# Covering the surface of a Suppressor of fused-like domain

The surface covered by this minibinder combined aromatic and aliphatic side chains from a helix, a strand and neighboring loops, with acidic residues nearby. It belonged to a Suppressor of fused-like domain-containing protein from Flavobacteriales.

Target sequence: MDLQSYQSTYNKKQAVGALFIEDALKKIYPNATPNFYSPHVLSFEGGEDALDGVAIYRTDHYDHLISYGMSHLYYNEEAISGEYSKWGFEFSFRVKPSAKDHGEDPFWAINVLQNLGRFVYETKIYFDEFQFMPLGGTIRQDTDNDIVGIIFIKDPELGEIETPHGKVKFLQIIGINSSTLKSLENEPSYPHIKAVVQEIKQNNPQFICVV

Starting binder: RLFFDNFYFGIYFEPSPHMSKEEQIEQVELQIEYLEEQLEELEEAGGSDERYKKMKEEIEKNIEKLEKLLEELQ

Backbone model:
């Protein structure tokens, strides 16, 4: 998209990048209105959070979290015609509601996304599909679970979108247990990681994290 | 937030095949720098306990893997 077309289509007050993320989710959830969570809640004033927002789409079977902050979200003429929008992705995470949530949105999962985003901004080490990492503990500390690592893949429903600021991949987080993490640490090759993802997909095609 | 304190203790990240060679080199260099900082912090903690030694060995192993990968990329 050239500069003149961008200026005639969008105004400086529009969150241009965020509109494309929202539109991608509307194709998946046409009748849903997500709950949005932004940083700088009054009870939390001193920390710098990496993500300007996390959208949560509640479904009958899982909550779907989408990050807003790893890509160019706002009107930005200097970002047009880039191949990838900022870090090139947004996080995607599907989690099953549990009794420990007490009917509320999964704030533990919001914190997971914020911590991953902070890591990228602080280190400049960004993520891509078929990478994995240990978490240094369980993904959710207030439950008895064995999810101690994650794998990133391109989200099976959202994939990758084009925006005026470049491409945005939706990187789906897959929680993995200690046995799987140890196996991957012993042989961290792309063929092995892909095989693990295919095995998980057999019984969990949407990669819903249960903790 | 214990589960984020050890992001790189147990494993290294292979660079994405979609990255250019220059991007792969930069990402590997950043990972080595991060792990060296983690190792320094662990050594400054000064513990002689067995868990400390195991964590240090895992970080050192990962740095060696990344250094070898960096040589192959260059």

All structures and binding effects described here were computed, not measured.

The binder began with a long loop laid across the target, its Phe7 against target Leu135, Tyr8 against Phe119 and Phe13 against Ile125, Phe127 and Met133. Its first helix added contacts through Gln27, Leu30, Gln31 and Tyr34. Throughout, residues numbered up to 74 are the binder's, and higher numbers are the target's.

## F13L

The loop mutation F13L was predicted to strengthen binding over the starting design. Leucine kept the contact with Phe127 and traded Ile125 and Met133 for Gln131. A smaller hydrophobic side chain may have let the loop settle more comfortably. This variant became the current lead.

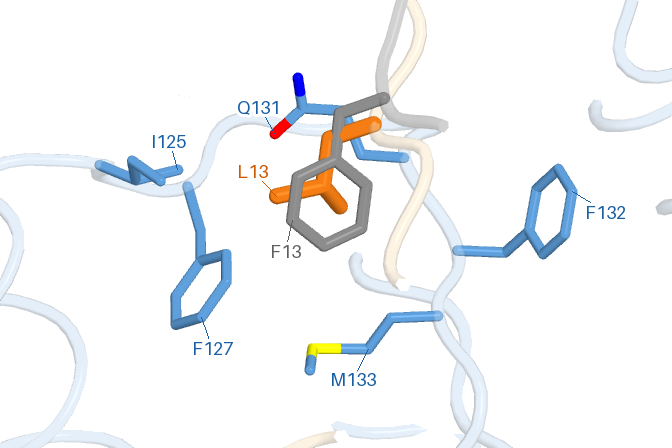
F13L beside target Ile125, Phe127, Gln131 and Met133, with the old side chain gray, the new one orange and the target's residues blue. Each close-up shows one of several predicted models, with close polar atoms joined by dashes; the text goes by what most predictions agree on, which may be fewer bonds.

## N6E/S16H

N6E/S16H greatly underperformed the current lead in silico. Loop position 6 had no consistent partner before or after. His16 reached Glu129 and Tyr190 but gave up serine's hydrogen bond to Asp128, while binder His18 lost Glu129. Crowding is one possible explanation, although neither mutation was tried alone.

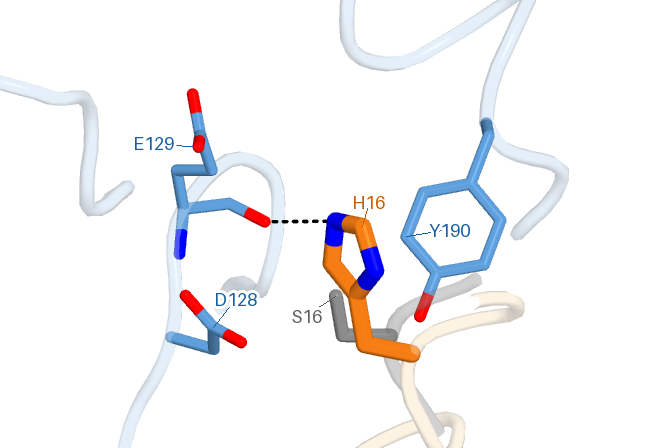
S16H with target Asp128, Glu129 and Tyr190.

## Y8K/E14H

With Y8K/E14H, predicted binding was weaker. In the current lead, Tyr8 lay among Leu116, Phe119, Met133 and Leu135 and hydrogen-bonded to the Leu116 backbone; lysine touched only Gly136. His14 preserved the backbone hydrogen bond to Gln131, so the likelier cost was replacing a ring with a charge at a hydrophobic patch.

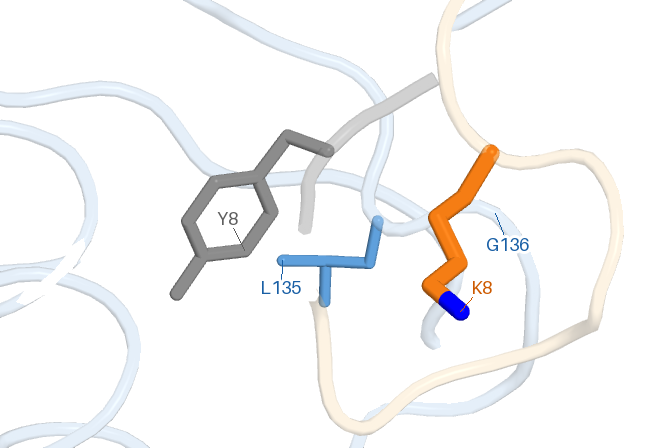
Y8K near target Leu135 and Gly136, with the old binder laid onto the new pose.

## L13I/Q27H

The pair L13I/Q27H was predicted to be deleterious. Isoleucine touched Met133 instead of Phe127. On the first helix, Gln27 had hydrogen-bonded to the backbones of Lys124 and Tyr126, and histidine kept only the latter bond. A flexible amide may bridge that target loop better than a ring.

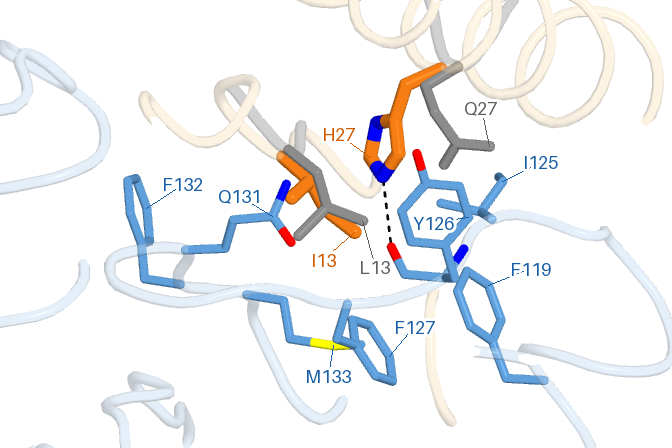
L13I and Q27H with target Ile125, Tyr126, Phe127, Gln131 and Met133.

## L13Y/H18M

For L13Y/H18M, the predicted effect was negative. Met18 still rested against Glu129, but Tyr13 had no lasting contact, the binder shifted, and its Ile11 left Phe119. Tyrosine's bulk and hydroxyl perhaps fitted poorly where leucine had sat.

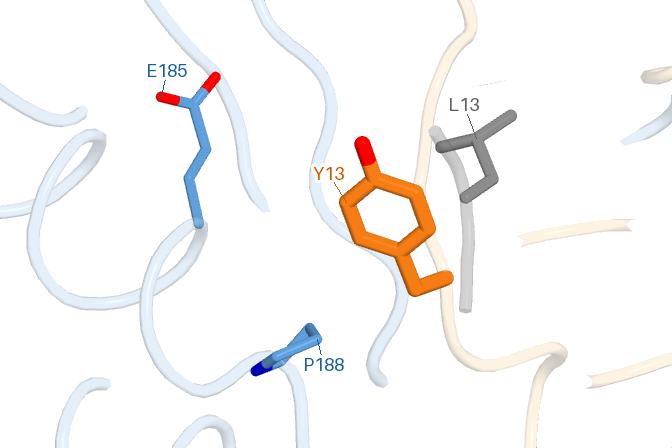
L13Y with target Glu185 and Pro188, the old binder superimposed on the new pose.

## I11W

The single loop mutation I11W was predicted to weaken binding. Isoleucine had leaned on Phe119, whereas tryptophan met Met133 and Pro134 in a shifted pose. The indole was probably too large for the existing arrangement.

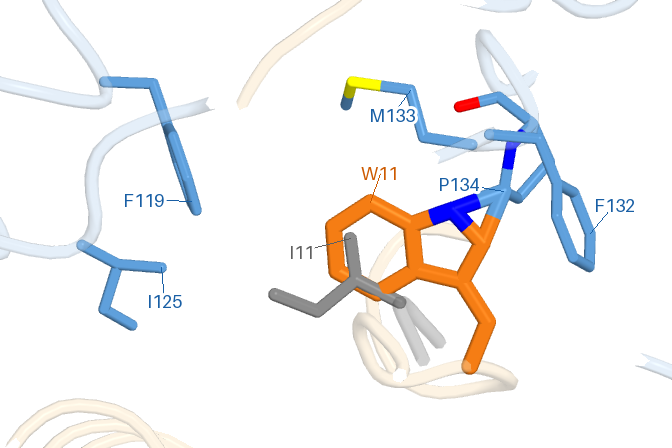
I11W with target Phe119, Met133 and Pro134.

## Y8F/L13M

Y8F/L13M outperformed the current lead in silico. Phe8 lost the hydrogen bond to Leu116 but kept its hydrophobic neighbors and added Asn115. Met13 held Phe127 and exchanged Gln131 for Met133. Both mutations plausibly suited this nonpolar surface, and both were carried forward.

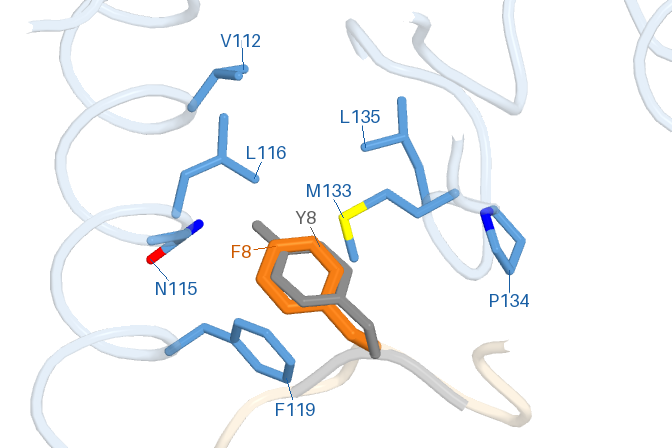
Y8F among target Asn115, Leu116, Phe119, Met133 and Leu135.

## N6G/K65R

N6G/K65R was predicted to be roughly neutral. Gly6 only grazed the target. On the second helix, Arg65 kept lysine's hydrogen bond to the Glu185 backbone and added Asn186 and Pro188 as partners, while binder His18 lost Glu129. The extra contacts brought no clear net gain, and the current lead stayed.

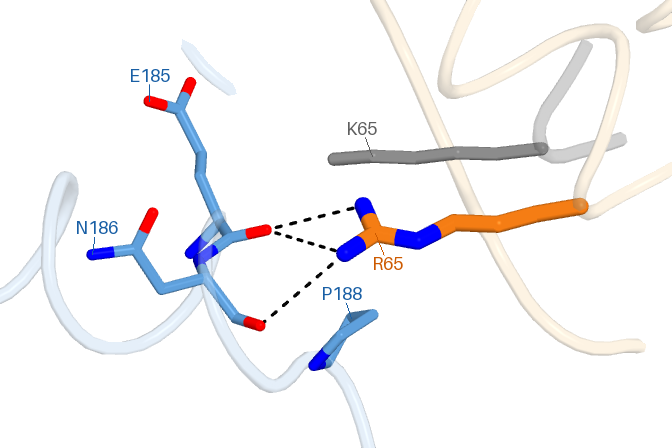
K65R beside target Glu185, Asn186 and Pro188.

## F7Y/L30Q

Predicted binding was much weaker with F7Y/L30Q. Tyr7 engaged Asn115, Leu135 and Gly136, which phenylalanine had only brushed. On the first helix, Gln30 kept Ile125 but lost Lys124, and neighboring Gln27 lost its hydrogen bond to that lysine's backbone. These contacts do not readily explain so large a drop.

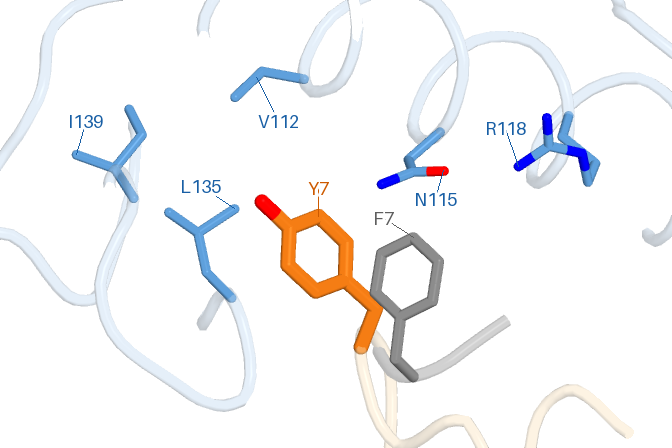
F7Y with target Val112, Asn115 and Leu135.

## E14R/E41M

The variant E14R/E41M underperformed in silico. Arg14 retained glutamate's contacts with Gln131 and Pro188, and helix position 41 remained without a regular partner. Elsewhere, binder Phe8 lost Asn115, Leu116 and Phe119, suggesting an indirect cost at the hydrophobic patch.

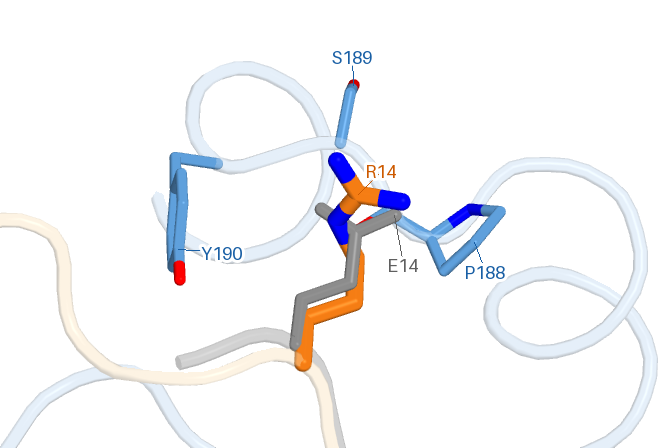
E14R near target Pro188, Ser189 and Tyr190.

## P15R/H18R

P15R/H18R had a negative predicted effect. Arg15 found no stable partner, and Arg18 left Glu129 for Tyr84, Trp87, Tyr126 and Asp128. The pose moved, separating binder Met13 from Phe127 and binder Pro17 from Tyr190. Although Pro15 had only skimmed Gln131, its rigidity may have helped shape the loop.

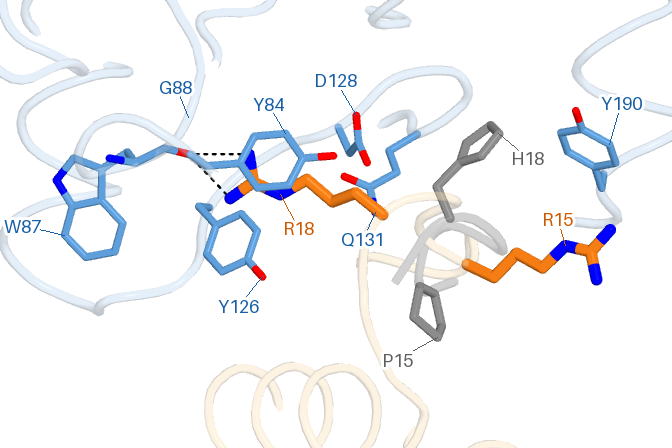
H18R and P15R with target Tyr84, Trp87, Tyr126, Asp128 and Gln131.

## F7W/E58K

F7W/E58K was predicted to be beneficial. Where phenylalanine had made glancing contact, Trp7 lay against Val112, Asn115 and Leu135, with a hydrogen bond between its backbone and that of Leu135. On the second helix, Lys58 made no steady contact but removed a negative charge close to Glu185. Fuller packing, reduced repulsion or both could explain the gain. This variant became the current lead.

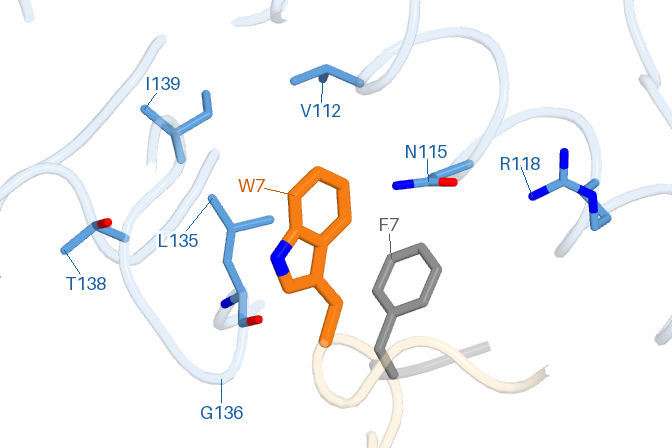
F7W with target Val112, Asn115, Leu135 and Gly136.

## L30Q

On its own, L30Q left predicted binding essentially unchanged, and it was not adopted. Glutamine again kept Ile125 and lost Lys124. The earlier F7Y/L30Q penalty may therefore have come from Tyr7 or from the combination, though the current lead had changed in between.

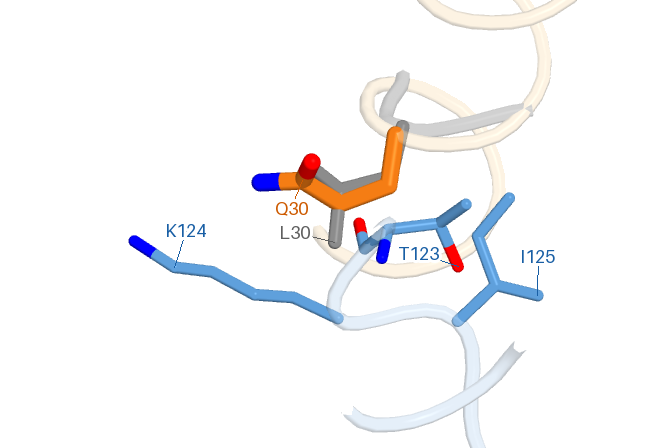
L30Q beside target Thr123, Lys124 and Ile125.

## F8V/E14D

Together, F8V/E14D were predicted to weaken binding sharply. Valine held Phe119 and Met133 but no longer reached Asn115 or Leu116. Asp14 kept the backbone hydrogen bond to Gln131 and lost Pro188. Both side chains may simply have been too short.

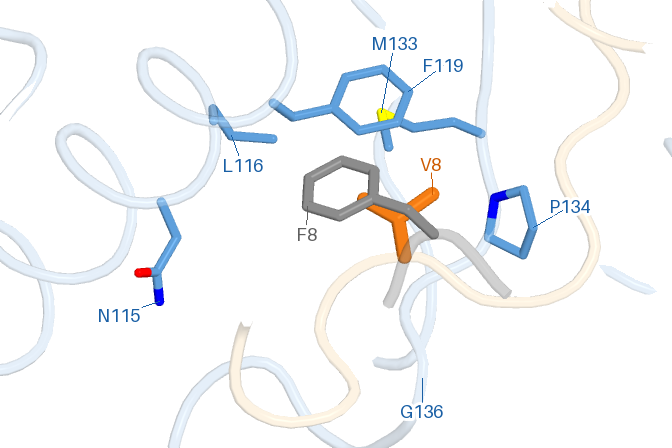
F8V with target Asn115, Leu116, Phe119 and Met133.

## F8Y/M13A

The predicted effect of F8Y/M13A was strongly negative. The binder shifted, Tyr8 made only faint contact with Leu135 and Gly136, and Ala13 lost Phe127 and Met133. Since tyrosine had sat well at position 8 earlier, truncating Met13 is the more plausible cause, though it was not isolated.

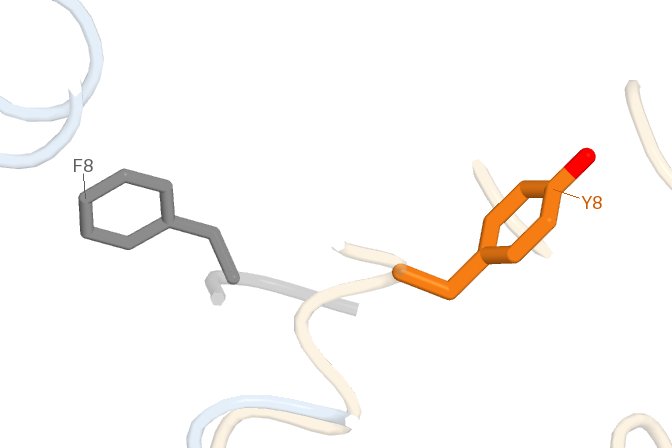
F8Y with the old binder laid onto the new pose and no target residue close enough to be drawn.

## D5Q/M13L

D5Q/M13L performed about as well as the current lead in silico and was not kept. Loop position 5 remained peripheral, while Leu13 held Phe127 and swapped Met133 for Gln131. Leucine and methionine thus appeared similarly acceptable here.

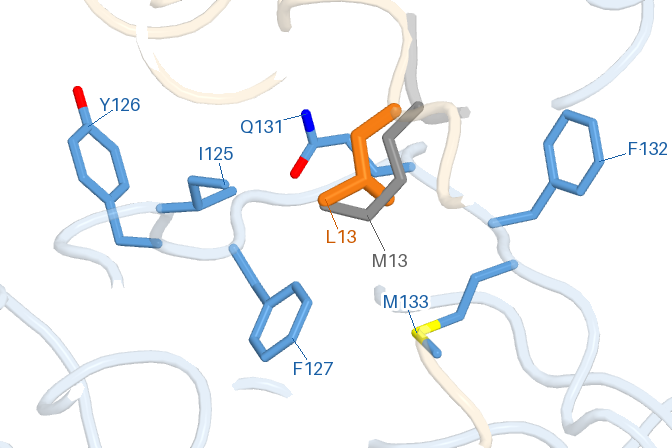
M13L with target Phe127, Gln131 and Met133.

## M19Q/Q27E

M19Q/Q27E was predicted to be deleterious. In the loop, Gln19 replaced packing against Tyr126 with a hydrogen bond. Glu27 bonded to Gln131 instead of the Lys124 and Tyr126 backbones. Unlike an amide, a carboxylate cannot donate a hydrogen bond to a backbone carbonyl, which may have contributed.

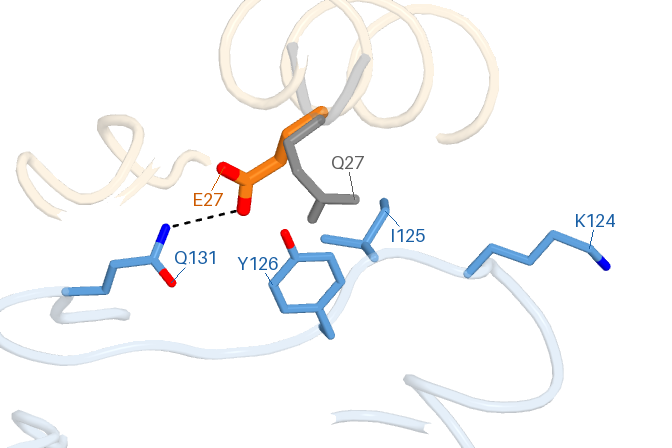
Q27E with target Lys124, Ile125, Tyr126 and Gln131.

## F7W/Y8F/F13M/E58K

The best design overall carried F7W/Y8F/F13M/E58K. It far outperformed the starting binder in silico, and its interface was predicted with confidence.

Final binder: RLFFDNWFFGIYMEPSPHMSKEEQIEQVELQIEYLEEQLEELEEAGGSDERYKKMKEKIEKNIEKLEKLLEELQ

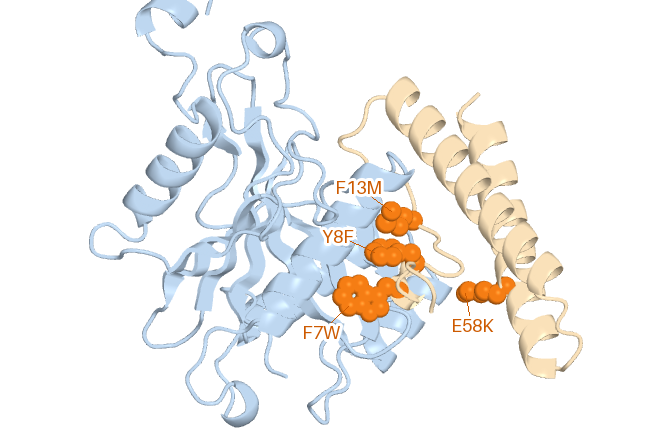
The final complex, with the target pale blue, the binder pale orange and side chains that differ from the start as orange spheres.

So what did this target want? The predictions favored a hydrophobic binder loop with well-matched side chain sizes: tryptophan at position 7 against Val112 and Leu135, phenylalanine at 8 among Leu116, Phe119 and Met133, isoleucine at 11 on Phe119, and methionine or leucine at 13 on Phe127.

Around that core, the favored binders kept Glu14 with its backbone bond to Gln131, Pro15, a small Ser16 beside the acidic loop, Gln27 bridging the target backbone, and Tyr34 against Phe119. The best also lacked the acid at position 58 near Glu185.

The predictions disfavored variants with a charged or small residue at 8, a bulky ring at 11, alanine or tyrosine at 13, arginines at 15 and 18, or histidine or glutamate at 27. Tyrosine at 7 and histidine at 16 also accompanied large predicted losses. Most of these mutations came in pairs, so their individual roles remain inferences.